User: The target is a (2Fe-2S)-binding protein from Actinomycetes, and the binder is a nanobody of 120 residues. What is known of the target, and where does the nanobody sit?
Target sequence: MPVKVGKTKDIAPGQMQVVDVEGTTVNVANAQGHLYAFDDTCTHQGCSLARGKLDGITVTCPCHGSQFDVTSGAVLRGPATRPVRSWAVQIEREDVLVQTPDEK
Starting nanobody: QVQLQESGGGLVQPGGSLRLSCAASGSIYRILQMGWYRQDPGKGRELVALIYDDGEAYYAGSVKGRFTISRDNAKNTVYLEMSSLKPEDTAVYYCNALAEDEGGIANFFWGQGTQVTVSS

Predicted complex (target, then binder):
């Protein structure tokens, strides 16, 4: 079931916000005018990706410089080796909705 | 569905000006945002400018002060006024819109692109 996490205009291009969705910290990023959602916890050692830098579609973890593609969650540069989970984003009216990833 | 049609591209000398237009048509309740993106061969698309339905605009740093985005909500049309053009502005320019249907579901749509070439 999609969860409302904010409004489309709350996050300007190049910005990220962190929201708690049922105990999971989710990053909502505006990458070049498009919204993406992914786990905020870096898969290397748990730093917040929202405290890092978003450049284009690349988020850089502030702790050890792991980089992720925000459109897919894929690792672009270590030391992280596992992707972050992507959450589906839907826009209804002006509301940003995220959908919990499938458990499989 | 929604179609976006760009126009206004062309060849211009450095320092020159162009105006791009993009009209949206189809099953549209309203358009929450419209924008212009550009792409060089072999590179990804980069955001140039966005405009929201209330007229608030965002610009990429490389074009700020030289480009102006505007929209005519009655025509579902977005414009990009480009001035002080540089060879680095040479690219295919794509229109993008976040368009809402009557059910309130919004999706992104892309145009086909229009070429802008800045050369002497």
């Amino acid at each position: 079931m999609p969860v409302k996490v904010g409004k489309t205009k709350d996050i300007a291009p190049g910005q990220m916000q962190v929201v708690d969705v049922e105990g999971t910290t989710v990053n909502v990023a505006n990458a070049q005018g498009h919204l993406y959602a992914f786990d905020d916890t870096c898969t290397h050692q748990g730093c917040s990706l929202a405290r890092g830098k978003l450049d284009g579609i690349t988020v850089t973890c502030p702790c050890h410089g792991s980089q992720f593609d925000v459109t897919s969650g894929a690792v672009l540069r270590g030391p992280a080796t596992r992707p972050v989970r992507s959450w589906a984003v839907q826009i209804e009216r002006e509301d940003v909705l995220v959908q919990t990833p499938d458990e499989k | 569905q929604v179609q976006l049609q760009e126009s206004g591209g062309g060849l211009v000398q450095p320092g020159g000006s162009l105006r791009l237009s993009c009209a949206a048509s189809g099953s549209i309740y309203r358009i929450l945002q419209m924008g212009w993106y550009r792409q060089d061969p072999g590179k990804g698309r980069e955001l140039v400018a966005l405009i929201y339905d209330d007229g608030e605009a965002y610009y990429a740093g490389s074009v700020k002060g030289r480009f102006t985005i505007s929209r005519d909500n009655a025509k579902n049309t977005v414009y990009l006024e480009m001035s002080s053009l540089k060879p680095e502005d040479t690219a295919v320019y794509y229109c993008n819109a976040l368009a809402e249907d009557e059910g309130g579901i919004a999706n992104f749509f892309w145009g086909q692109g229009t070429q802008v070439t800045v050369s002497s």

Expert: The target is an iron-sulfur protein, and the sequence shown may be only one domain of it. The site joins a short helical stretch (T8, K9), the loop at P13, a loop and strand at Q32, G33 and H34, and a strand running from Q90 to E92 into a loop at R93 and E94. Both chains are numbered sequentially from their first residue shown. Every structure here, and every verdict on binding, comes from computation, not from the bench.

User: What holds the starting design there?

Expert: In the model, CDR1 supplies R30, which forms a salt bridge with the target's E94, and Q33, whose side chain hydrogen-bonds to the backbone of G33. In CDR2, D54 pairs with K9, Y52 lies against K9, and Y58 rests on P13. CDR3 runs along the target's strand: G104 and A106 make backbone hydrogen bonds with R93 and I91, L98 also meets I91, and F108 sits against H34. The framework residues Y37 and L47 hold Q32. Each trial mutates the working design, meaning the best so far, and replaces it only if predicted to be better.

User: Please excuse the basic question, but what does the first trial do to affinity for the target? It combines M to W at position 34, E to D at position 56, A to M at position 106 and F to H at position 108.

Expert: It is predicted to raise it, so all four mutations enter the working design. In CDR2, E56 had no steady contact, while D56 forms a salt bridge with the target's K9. In CDR3, M106 keeps the backbone bond to I91 and also reaches R93, and H108 still covers H34 while adding a hydrogen bond to it. W34, in CDR1, touches nothing steadily, as M34 did. Elsewhere, the binder's L32 now meets T8 and L50 meets P13 and G33, while N96 loses its hydrogen bond to H34. The added charge pairing at K9 probably helps, but nothing separates the four.

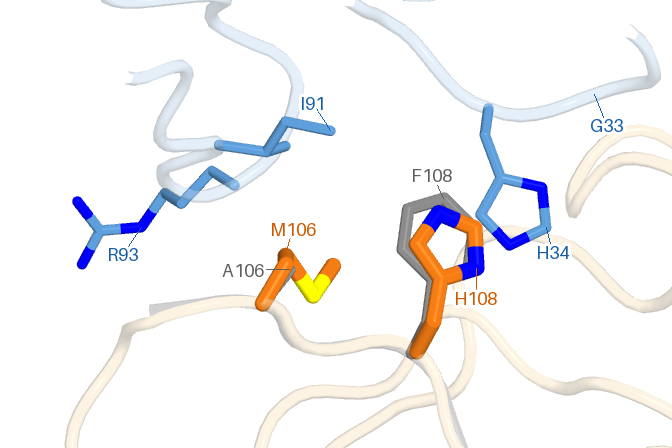
Mutations A to M at position 106 and F to H at position 108, with the old side chains in gray, the new ones in orange, and the target's G33, H34, I91 and R93 in blue. The close-ups each come from a single predicted structure, whose polar contacts are dashed; the text goes by what most predictions agree on, which may be fewer bonds.

User: Would ordering Q to N at position 33 with H to F at position 108 give me a better binder than the working design?

Expert: No, a far worse one is predicted, and the working design stands. Q33, in CDR1, bonds through its side chain to the backbone of G33, and H108, in CDR3, bonds to H34 and lies against it. With both changed, the model no longer settles on a clear placement. Phenylalanine cannot hydrogen-bond through its side chain, which may matter at H34. Yet F108 was present in the starting design, so that is at most part of the answer.

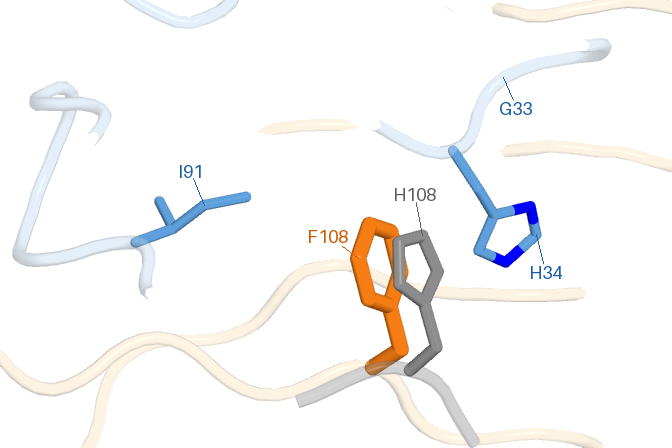
Mutation H to F at position 108, near the target's G33, H34 and I91.

User: Predict the direction in which the next set shifts affinity: R to H at position 30, D to P at position 56, Y to K at position 58 and L to F at position 98.

Expert: Downward; affinity likely drops a long way, so none is kept. Before, R30 paired with the target's E94, D56 with K9, Y58 covered P13 and L98 covered I91. Afterwards the binding pose is uncertain, so no new contact can be trusted. Proline has no charge to offer K9, a likely contributor, though the four changes cannot be told apart.

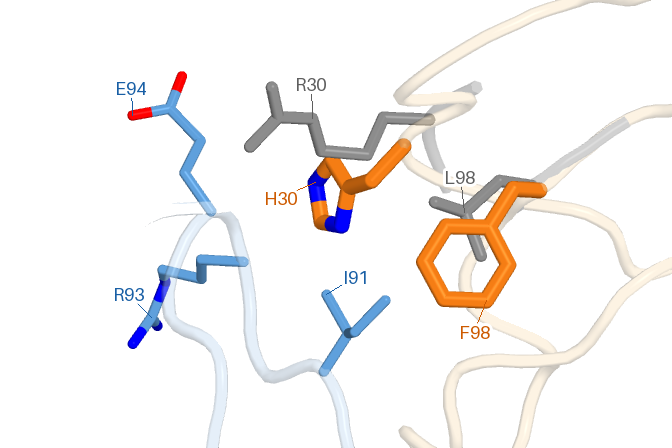
Mutations L to F at position 98 and R to H at position 30, laid onto the earlier design's pose, with the target's I91, R93 and E94.

User: What does this trial do to affinity: L to G at position 32, L to W at position 50, Y to T at position 58 and N to D at position 96?

Expert: It is predicted to reduce it greatly, and the working design is unchanged. L32, in CDR1, lies on the target's T8 and E94; in CDR2, L50 lies on P13 and G33, and Y58 on P13. N96, in CDR3, only grazes H34. The mutated design has no dependable pose. Glycine has no side chain to cover T8, and threonine offers P13 less surface than tyrosine, so lost packing is a plausible cause.

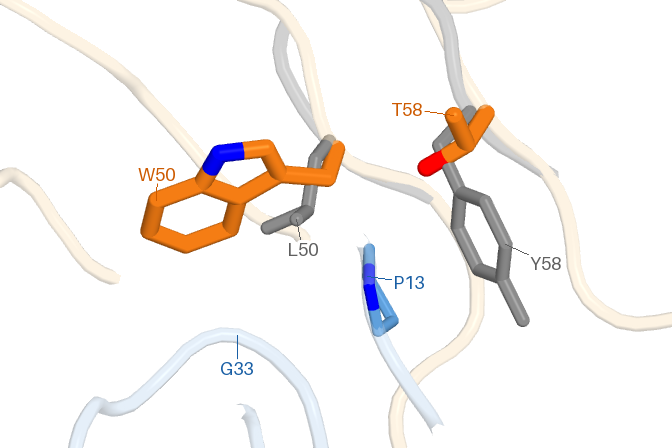
Mutations L to W at position 50 and Y to T at position 58, laid onto the earlier design's pose, beside the target's P13 and G33.

User: Would I get a better binder from R to M at position 30, L to I at position 50, Y to D at position 52 and D to E at position 56?

Expert: No, a much worse binder is expected, and all four are dropped. R30 pairs with the target's E94, L50 touches P13 and G33, Y52 lies against K9, and D56 pairs with K9. None of these can be placed reliably once mutated. Isoleucine stays greasy and glutamate stays negative, so the old contacts do not show which change does the harm.

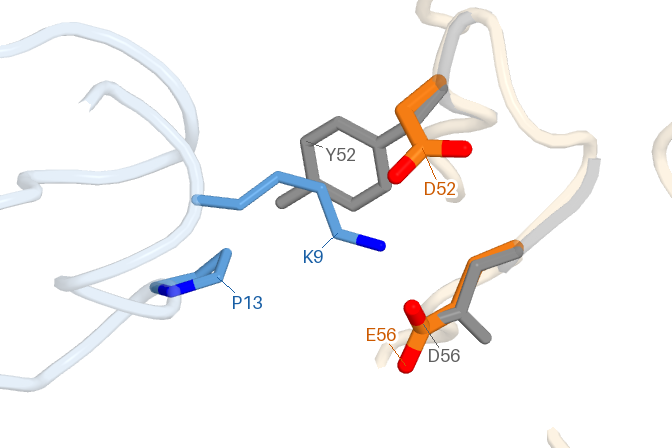
Mutations Y to D at position 52 and D to E at position 56, laid onto the earlier design's pose, near the target's K9 and P13.

User: Which way does affinity move with L to D at position 32 and L to W at position 98?

Expert: Downward, and steeply, by prediction; the working design stays. L32 covers the target's T8 and E94 from CDR1, while L98 covers I91 from CDR3. The pose becomes unclear with both replaced. Aspartate would put a negative charge near the negative E94, a probable penalty, but the tryptophan may be to blame as well.

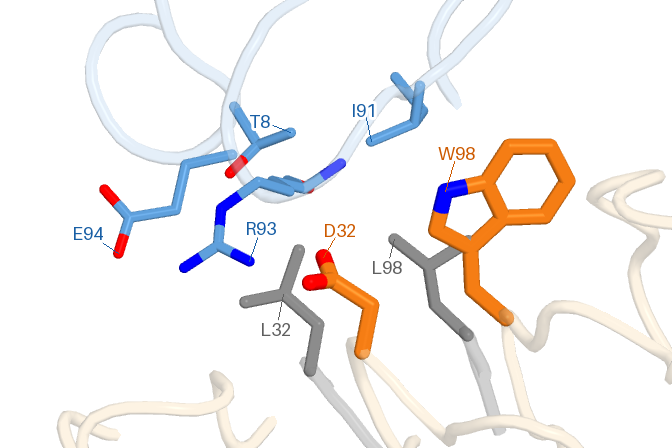
Mutations L to D at position 32 and L to W at position 98, with the target's T8, I91, R93 and E94.

User: What does Y to E at position 52 with H to Y at position 108 do to affinity?

Expert: The prediction is a large reduction, so neither is carried forward. Y52, in CDR2, lies against the target's K9, and H108, in CDR3, both bonds to and covers H34. The model gives no trustworthy position for their replacements. By charge alone, glutamate should suit K9, so the contacts do not explain this result.

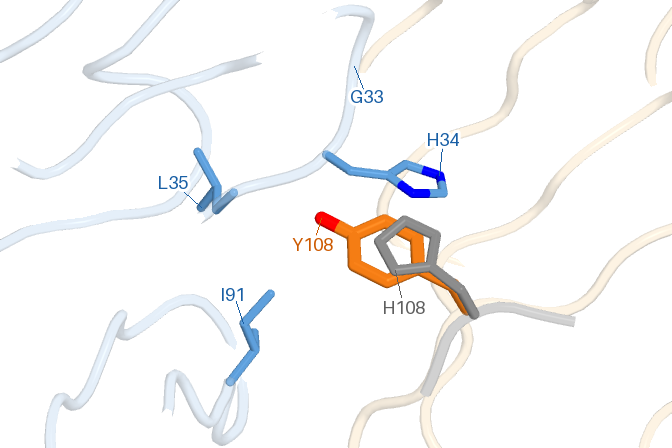
Mutation H to Y at position 108, near the target's G33, H34, L35 and I91.

User: Would R to S at position 30 with G to S at position 103 make a better binder than the working design?

Expert: Yes, a better binder is predicted, and both mutations join the working design. R30, in CDR1, gives up its salt bridge with the target's E94, and S30 makes no steady contact in its place. Position 103, in CDR3, has no steady contact before or after. The contacts do not account for the gain; they suggest only that the E94 salt bridge is dispensable here.

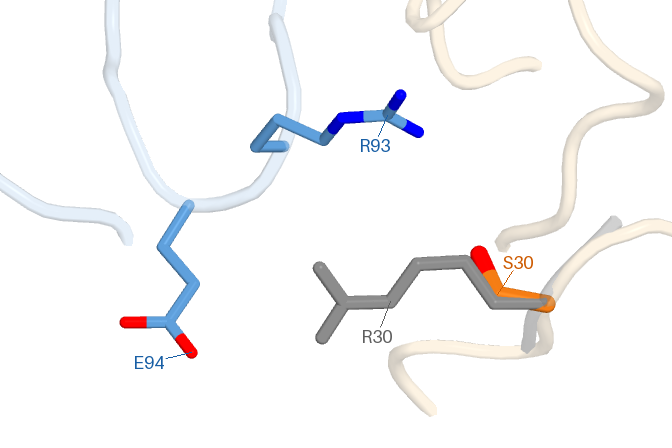
Mutation R to S at position 30, near the target's R93 and E94.

User: Predict the direction for Y to H at position 29, Y to H at position 58, L to M at position 98 and G to S at position 104.

Expert: Downward; a large drop in affinity is likely, and the working design is kept. Y58 covers the target's P13 and L98 covers I91. Y29, in CDR1, and G104, in CDR3, sit at the edge of contact around R93. All four lose a well-defined place in the model. Histidine is smaller and more polar than tyrosine, so it may cover P13 less well, but the other changes confuse the picture.

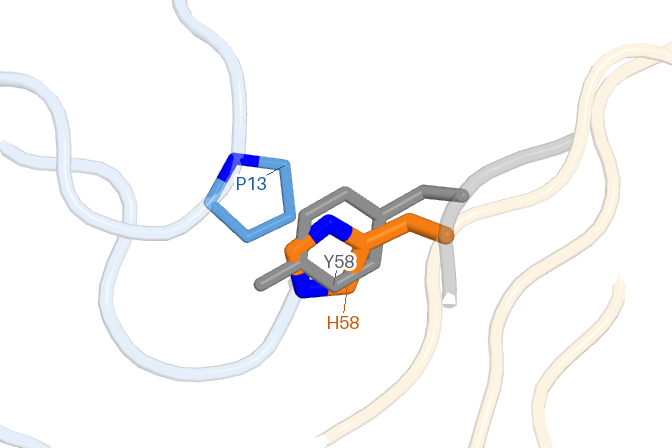
Mutation Y to H at position 58, beside the target's P13.

User: And what do A to T at position 57 and E to S at position 100 do to affinity?

Expert: They are predicted to raise it, and both are kept. E100, in CDR3, loses a salt bridge with the target's R93, and S100 has no steady contact. Position 57, in CDR2, touches nothing steadily either way, and the binder's I105 lets go of Q90. On contacts alone this looks like a loss, so the predicted improvement is unexplained.

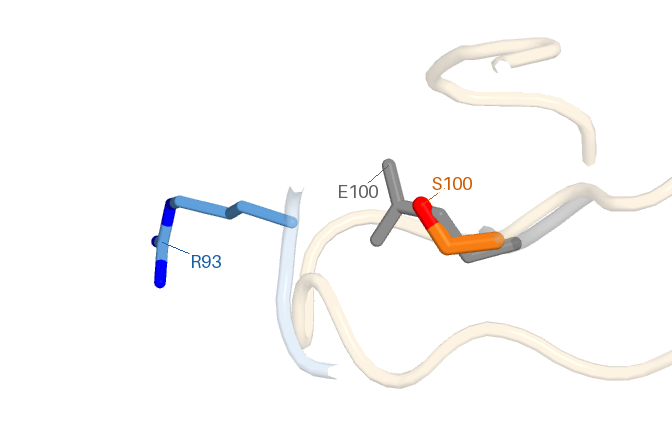
Mutation E to S at position 100, near the target's R93.

User: Would ordering D to K at position 54 and G to W at position 104 improve on that?

Expert: No, a far worse binder is predicted, and the working design remains. D54, in CDR2, lies against the target's K9 and forms a salt bridge with it; G104, in CDR3, shares a backbone hydrogen bond with R93. Neither replacement has a clear pose. Lysine would set positive against positive at K9, a likely reason, although the very large tryptophan arrives at the same time.

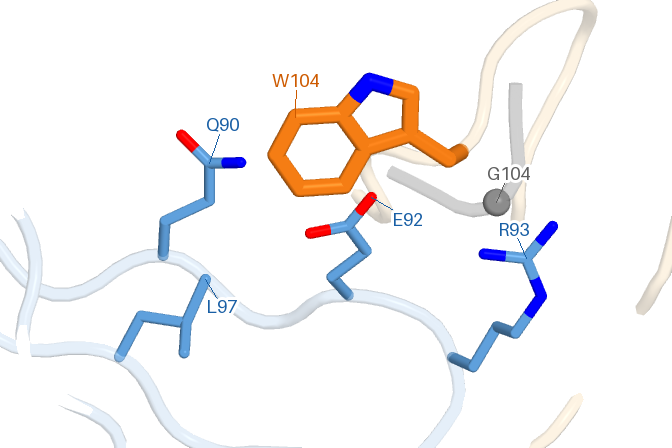
Mutation G to W at position 104, laid onto the earlier design's pose, with the target's Q90, E92, R93 and L97.

User: In which direction does affinity shift with Y to W at position 58 and N to V at position 96?

Expert: Downward again, by a large predicted margin, so both are discarded. This time the modelled pose holds: W58 still rests on the target's P13, as Y58 did. V96 has no steady contact, but N96 was only grazing H34. The contacts hardly change, so they do not explain so large a fall.

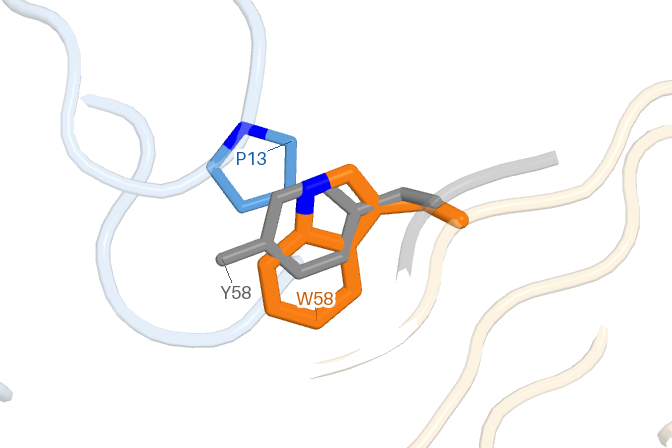
Mutation Y to W at position 58, against the target's P13.

User: What about L to F at position 32, L to I at position 50, D to T at position 56 and N to Y at position 96? What do they do to affinity?

Expert: They are expected to reduce it severely, and the working design does not change. L32 covers the target's T8 and E94, L50 covers P13 and G33, D56 pairs with K9, and N96 sits near H34. The model cannot place the new side chains with confidence. Threonine is uncharged and cannot keep the salt bridge with K9, which probably costs something; the rest is unresolved.

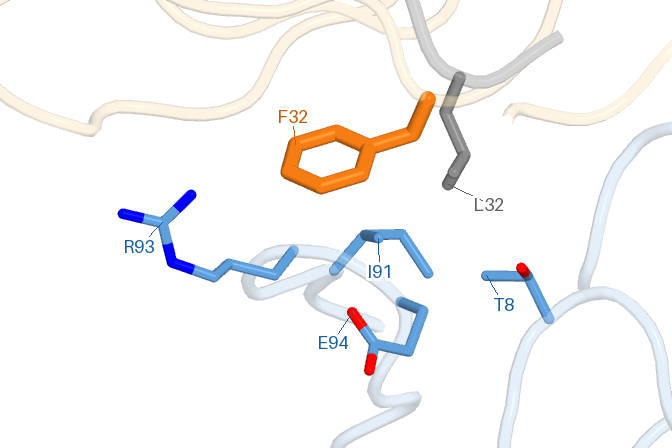
Mutation L to F at position 32, with the target's T8, I91, R93 and E94.

User: Would I have a better binder with L to R at position 32, Y to F at positions 52 and 58, and G to K at position 104?

Expert: No, a much worse one by prediction, and none is kept. L32 lies on the target's T8 and E94, Y52 on K9 and Y58 on P13, while G104 bonds backbone to backbone with R93. The mutated interface has no settled arrangement. Lysine at 104 would bring a positive charge close to the positive R93, a possible cause among several.

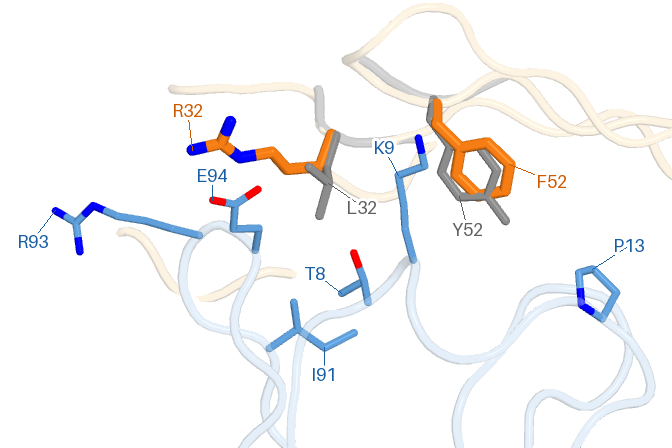
Mutations L to R at position 32 and Y to F at position 52, laid onto the earlier design's pose, with the target's T8, K9, P13, I91, R93 and E94.

User: Predict the shift for Y to R at position 58 and G to A at position 104.

Expert: Downward; affinity likely falls far below that of the working design, which stands. Y58 lies on the target's P13, and G104 holds R93 through its backbone. Neither contact can be confirmed after the change. Arginine replaces an aromatic ring with a charged chain beside an uncharged proline, a plausible loss, but the small step from glycine to alanine cannot be cleared.

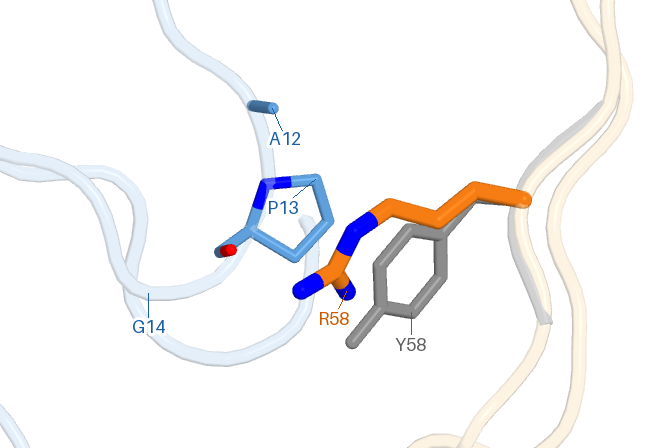
Mutation Y to R at position 58, laid onto the earlier design's pose, around the target's A12, P13 and G14.

User: What does L to F at position 32 with M to Y at position 106 do to affinity?

Expert: It is predicted to lower it greatly, so the working design is retained. The pose is clear: F32 keeps the target's T8 and E94 and adds K9, while Y106 keeps its backbone bond to I91, still touches R93 and adds E92. I105 regains Q90, but L47 loses its backbone hydrogen bond to Q32. The wider contact does not translate into better predicted binding, and the one lost bond seems a thin explanation.

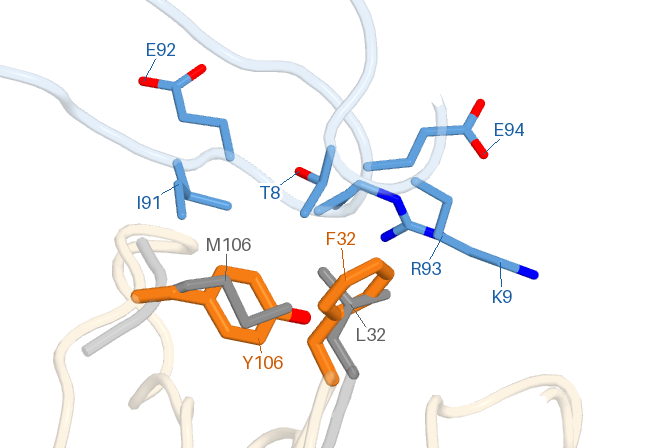
Mutations L to F at position 32 and M to Y at position 106, with the target's T8, K9, I91, E92, R93 and E94.

User: Which design is best overall, then?

Expert: The working design left by the trial that brought in T57 and S100. It differs from the start by S30, W34, D56, T57, S100, S103, M106 and H108, and is predicted to bind far better than the start.
Best design: QVQLQESGGGLVQPGGSLRLSCAASGSIYSILQWGWYRQDPGKGRELVALIYDDGDTYYAGSVKGRFTISRDNAKNTVYLEMSSLKPEDTAVYYCNALASDESGIMNHFWGQGTQVTVSS

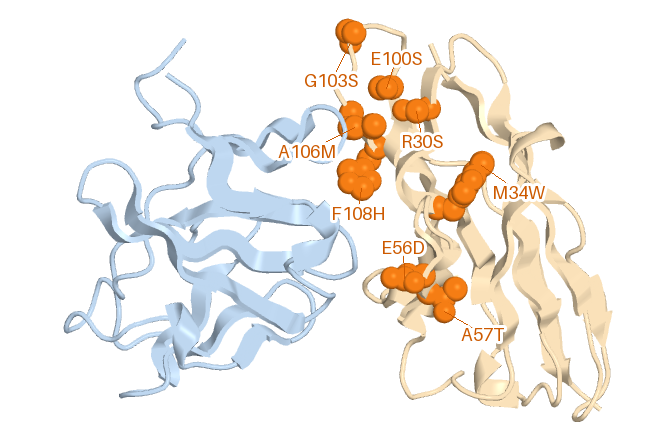
The whole complex, with the target in pale blue, the nanobody in pale orange, and the side chains that differ from the start as orange spheres.

User: What does this target want from a binder?

Expert: The predictions favor negative charge at K9: aspartate at 54 and 56, with Y52 alongside. Proline, threonine and even glutamate at 56 appeared only in designs that fared far worse, as did lysine at 54. At P13 they favor Y58 and L50, and at T8 and E94 a leucine at 32. Along the target's strand they favor L98 on I91, glycine at 104 and methionine at 106, with H108 on H34 and Q33 reaching the backbone of G33.

Every replacement tried at 32, 50, 52, 58, 98 and 104 came with a large predicted loss, but always in company, so these positions look sensitive without any single swap being proven harmful. The salt bridges to E94 and R93 look expendable, since serine at 30 and at 100 each arrived in an improved design. What the predictions advise against is positive charge facing K9, negative charge near E94, and the assumption that more contact means tighter binding.